# Side-chain replacements in a nanobody designed against probable molybdenum cofactor guanylyltransferase

Target, probable molybdenum cofactor guanylyltransferase: MSQEVIYGLVLAGGKSTRMGTDKGSIVYHELPQREHLYHLLEKVCDKTFLSVRSEQVNELPSGVNFILDNNEFRGPYNGILSAHKKYPHVAWLVLACDLPLMDLKGIQQLIKERNSNKVATAFAGKESRLPEPLCAIWEVEGLKQSIAHLINGTSTCPRKFLINSDVQLVFPEEEQILLNANSKEEYQEAILKLT

Starting nanobody, numbered sequentially along the chain: DVQLVESGGGSVQAGGSLRLSCAASGKTDGLKSMGWFRQAPGKEREGVAAGNRVLETTYYADSVKGRFTVSLDNAENTVYLQMNSLKPEDTALYYCAAGRLPIYTGIPEERFQYWGQGTQVTVSS

All structures and effects described here were computed, and none was confirmed by experiment.

Trial 1. Tyr104Lys, in the binder's CDR3, was predicted to diminish binding sharply relative to the starting design, which remained the incumbent. The tyrosine had packed against target Glu4, Ile6 and Ile111, with hydrogen bonds to the Asp46 side chain and the backbone of Val44 and Asp46. The lysine variant gave no reliable complex, suggesting that a positive charge near acidic residues could not substitute for the ring and hydroxyl.

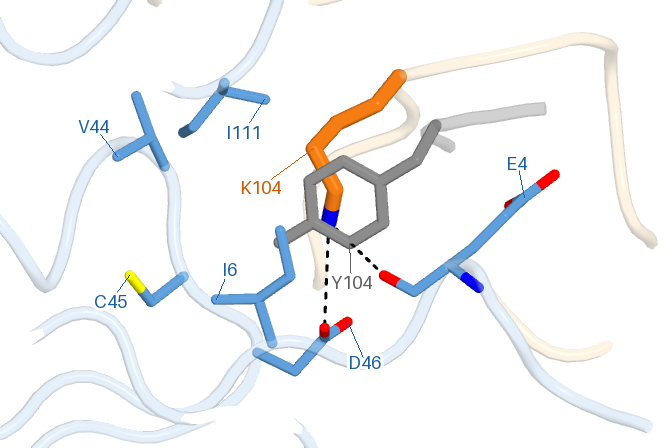
Tyr104Lys near target Glu4, Ile6, Asp46 and Ile111, with the old side chain gray, the new one orange and target residues blue. Dashes in these pictures mark polar contacts in a single prediction; the text counts only contacts that most of the models share.

Trial 2. Leu55Glu, in CDR2, also caused a large drop in predicted binding. Leucine had rested against the target's helical Gln108 and Ile111, while its backbone hydrogen-bonded to Lys112. The variant could not be placed with confidence, perhaps because a carboxylate suited the nonpolar Ile111 surface poorly.

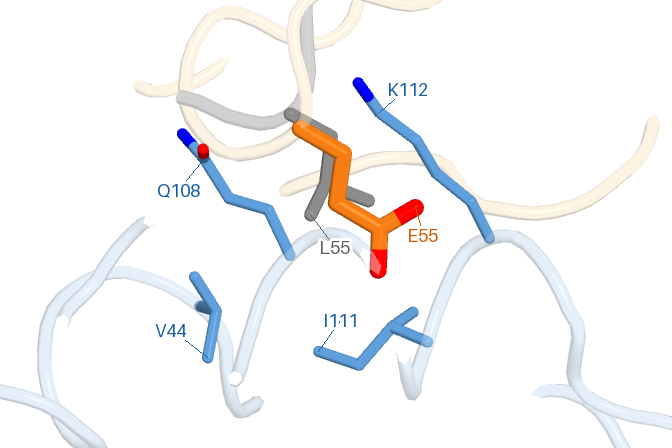
Leu55Glu, overlaid on the incumbent's pose, near target Gln108, Ile111 and Lys112.

Trial 3. Pro102Ala, in CDR3, was predicted to diminish binding severely. Proline had packed against Asp46 in a target loop, and with alanine the binding mode became uncertain. The smaller side chain may have provided too little packing or too little restraint on CDR3.

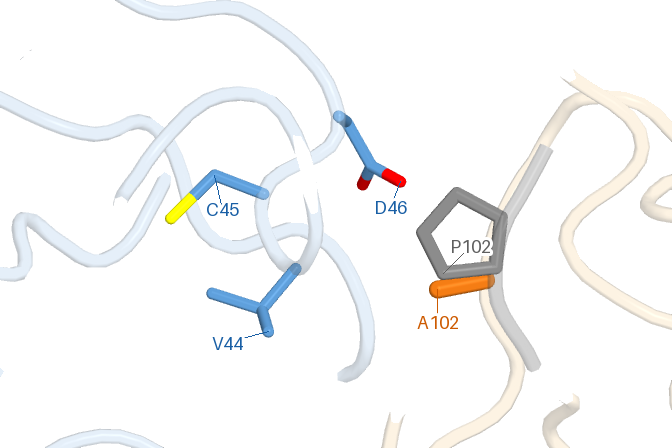
Pro102Ala beside target Val44, Cys45 and Asp46.

Trial 4. With Pro102Leu, predicted binding again fell far below that of the incumbent. No dependable arrangement emerged to replace proline's contact with Asp46, so nonpolar bulk alone appeared insufficient here.

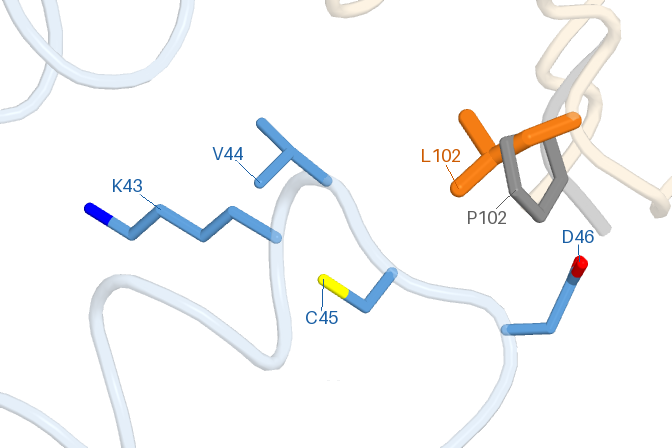
Pro102Leu beside target Lys43, Val44, Cys45 and Asp46.

Trial 5. Tyr104His was predicted to diminish binding greatly. Histidine kept an aromatic ring and the capacity for hydrogen bonding, yet gave no well-defined complex. Its shorter side chain may have been unable to reach both the target isoleucines and Asp46.

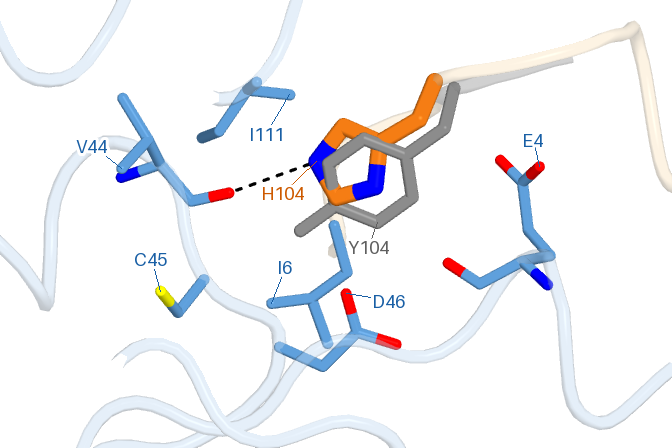
Tyr104His among target Glu4, Ile6, Val44, Asp46 and Ile111.

Trial 6. A large predicted loss also followed Tyr104Leu. Leucine could in principle pack against target Ile6 and Ile111, but its side chain could not supply tyrosine's hydrogen bonds, and the variant's placement was unresolved.

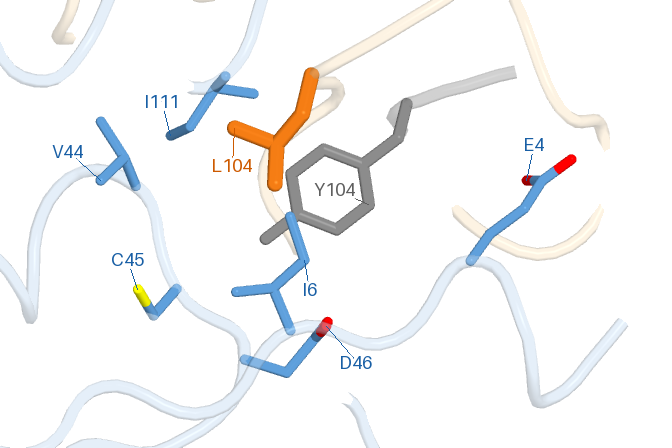
Tyr104Leu among target Glu4, Ile6, Val44, Asp46 and Ile111.

Trial 7. Tyr104Met was likewise expected to diminish binding substantially. No trustworthy complex was obtained, suggesting that a longer, flexible nonpolar chain could not stand in for tyrosine's flat ring and polar tip either.

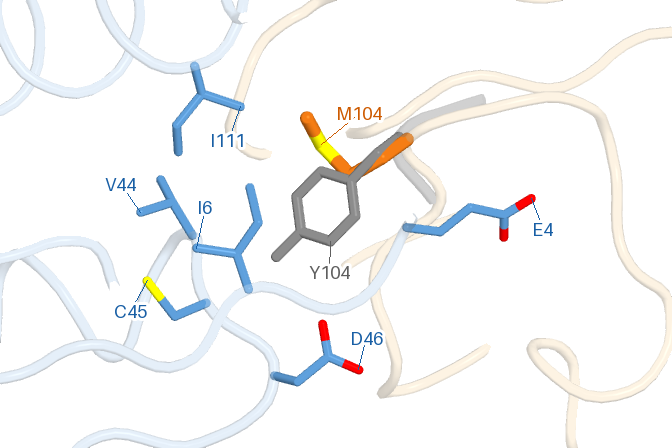
Tyr104Met, overlaid on the incumbent's pose, near target Ile6, Val44, Asp46 and Ile111.

Trial 8. Gly99Ser, in CDR3, left predicted binding essentially unchanged and was not retained. Neither residue touched the target consistently, which probably explained the tolerance. Binder Val54 lost its contact with target Leu104 at no evident cost.

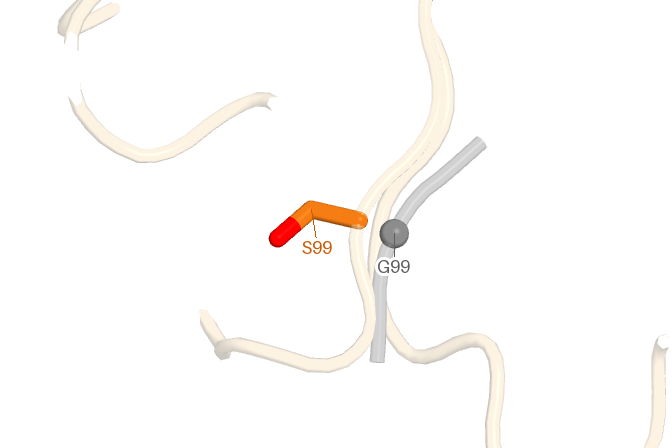
Gly99Ser, with no target residue close enough to be drawn.

Trial 9. Tyr104Phe was predicted to diminish binding sharply. This replacement removed only the hydroxyl, yet left no reliable binding mode. The hydroxyl's hydrogen bonding around target Val44 and Asp46 therefore seemed important to the incumbent, beyond any packing by the ring.

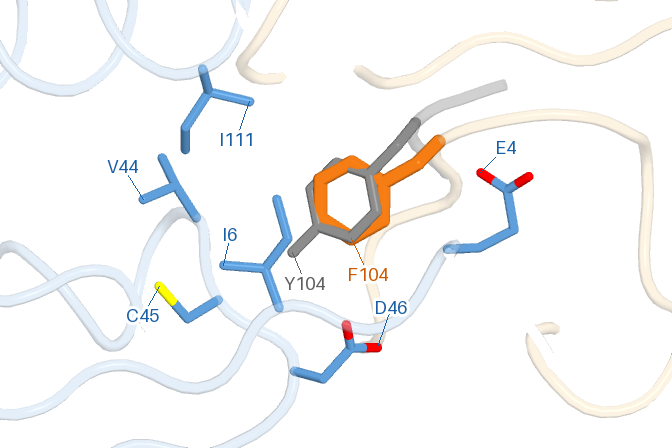
Tyr104Phe among target Glu4, Ile6, Val44, Asp46 and Ile111.

Trial 10. Predicted binding dropped steeply with Leu55Arg. The variant had no settled position on the target, where leucine had covered Gln108 and Ile111. Since both charges had fared poorly, the loss of compact nonpolar packing was a likelier cause than repulsion from target Lys112 alone.

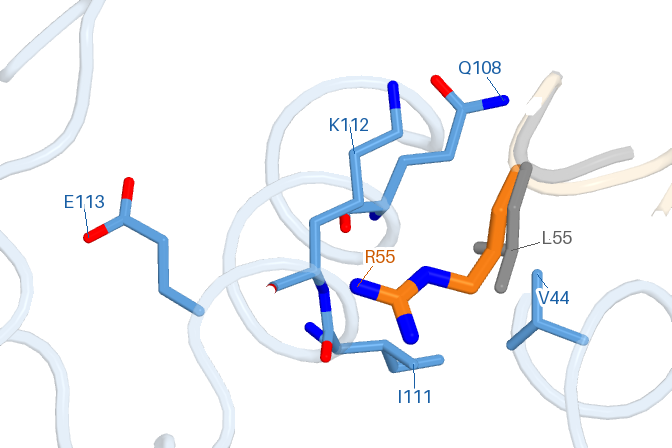
Leu55Arg, overlaid on the incumbent's pose, near target Gln108, Ile111, Lys112 and Glu113.

Trial 11. Pro102Asn was predicted to diminish binding, though less than alanine or leucine had. In place of proline's contact with Asp46, asparagine packed against target Val44 and hydrogen-bonded to its backbone. Binder Tyr104 gained packing against Asp46 but lost its hydrogen bond to that side chain, and binder Val54 lost contact with target Val44 and Leu104. These losses apparently outweighed the new contacts.

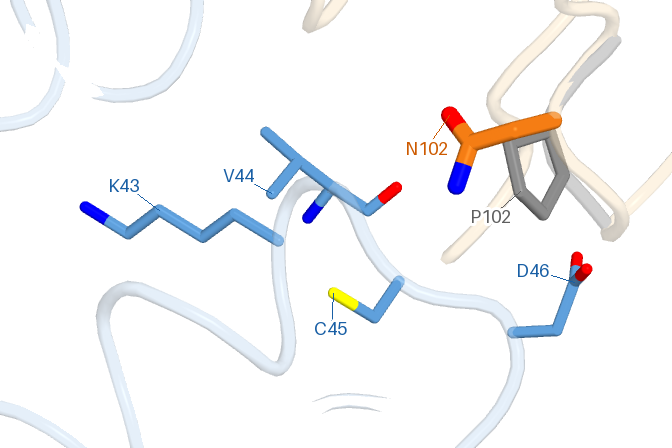
Pro102Asn beside target Lys43, Val44, Cys45 and Asp46.

Trial 12. Val54Gln, in CDR2, was expected to diminish binding severely. Valine had packed against target Lys43, Val44 and Leu104, with a backbone hydrogen bond to Gln108. Glutamine yielded no convincing complex, possibly because its flexible side chain fitted this surface poorly.

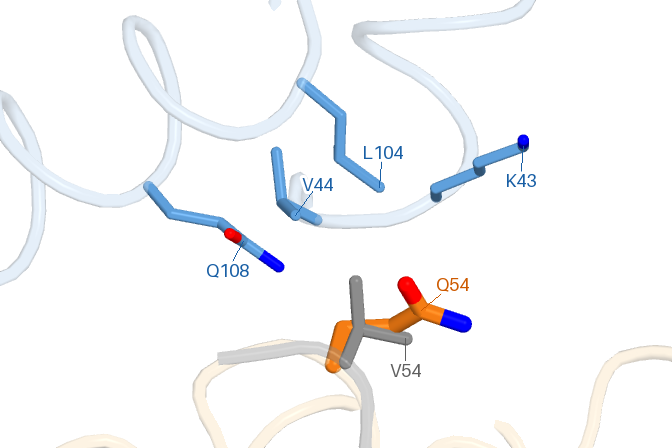
Val54Gln near target Lys43, Val44, Leu104 and Gln108.

Trial 13. Val54His was predicted to boost binding greatly, and this variant became the incumbent. Histidine kept the packing against target Lys43 and the backbone hydrogen bond to Gln108, but no longer touched Val44 or Leu104. Binder Leu55 lost its hydrogen bond to target Lys112, while in CDR3, Leu101 gained packing against target Asp46 and Pro102 against Val44. The rigid ring may have let CDR3 seat more closely, although histidine's own contacts did not explain so large a gain.

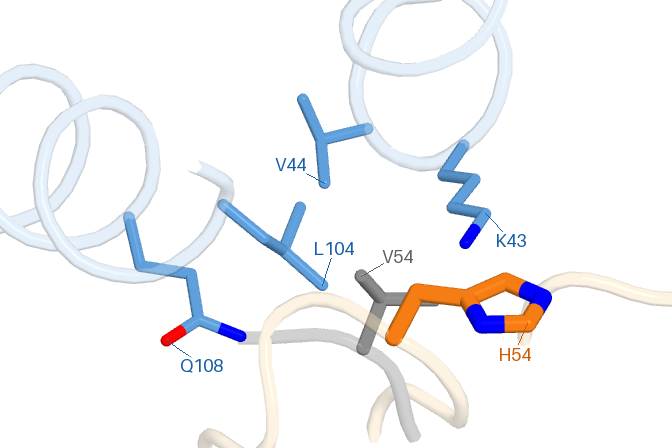
Val54His near target Lys43, Val44, Leu104 and Gln108.

Trial 14. Pro102Ile, added to the His54 incumbent, was predicted to boost binding further and was carried forward. Proline had by then packed against target Val44, Cys45 and Asp46. Isoleucine retained the first two contacts and formed a backbone hydrogen bond to Asp46. Binder Lys32 gained a hydrogen bond to the Asp46 backbone and lost its packing against Lys43. Binder Tyr104 exchanged its hydrogen bonds to the Val44 and Asp46 backbone for one to the Ile6 backbone, and gained packing against Gln3. Branching close to the backbone may have suited this site, but leucine had been tested only alongside Val54, so the contrast could also reflect His54.

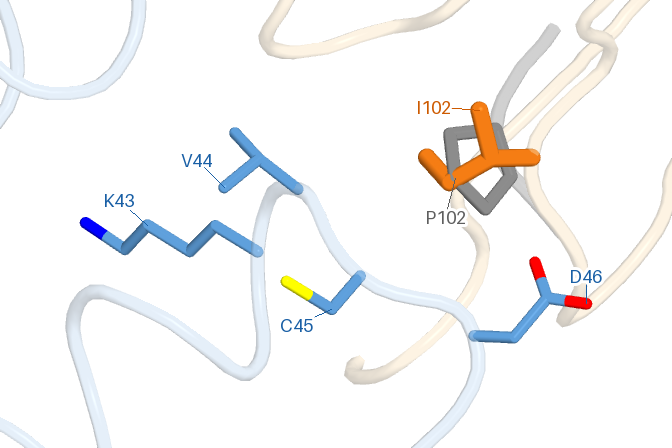
Pro102Ile beside target Lys43, Val44, Cys45 and Asp46.

Trial 15. Lys32Tyr, in CDR1, was predicted to diminish binding sharply, and the incumbent stood. Lysine had hydrogen-bonded to the backbone of target Glu42, Cys45 and Asp46, where a helix gives way to a loop. The tyrosine variant could not be positioned reliably, probably because one hydroxyl could not replace an ammonium group serving several carbonyls.

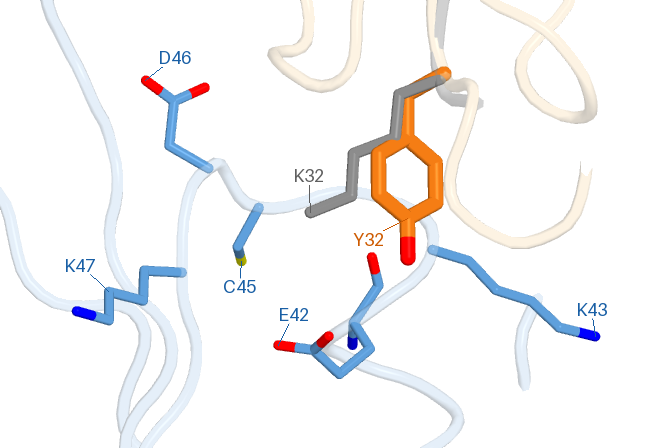
Lys32Tyr, overlaid on the incumbent's pose, near target Glu42, Lys43, Cys45, Asp46 and Lys47.

The best design combined Val54His and Pro102Ile. It had a confidently modelled interface and far stronger predicted binding than the starting design.

Final sequence: DVQLVESGGGSVQAGGSLRLSCAASGKTDGLKSMGWFRQAPGKEREGVAAGNRHLETTYYADSVKGRFTVSLDNAENTVYLQMNSLKPEDTALYYCAAGRLIIYTGIPEERFQYWGQGTQVTVSS

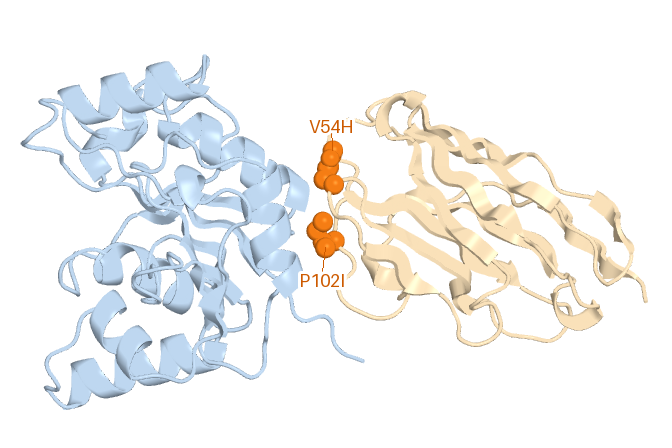
The final complex, with the target pale blue, the binder pale orange and the side chains that differ from the start shown as orange spheres.

Overall, the predictions favored a binder that surrounded target residues Glu42 to Asp46 while also engaging the N-terminal segment and the helix bearing Gln108 and Ile111. On the binder, they favored lysine at 32 for backbone hydrogen bonds, histidine at 54 against Lys43, and nonpolar leucine at 55 against Val44, Gln108 and Ile111. In CDR3, they favored isoleucine at 102, at least alongside His54, and tyrosine at 104, which packed along target Gln3 to Ile6 and hydrogen-bonded to Asp46. Binder Arg111 also formed a salt bridge with Asp46, although its contribution was not tested. The predictions disfavored every replacement tried at 104, even phenylalanine, as well as either charge at 55, glutamine at 54, tyrosine at 32, and alanine, leucine or asparagine at 102 in the starting design.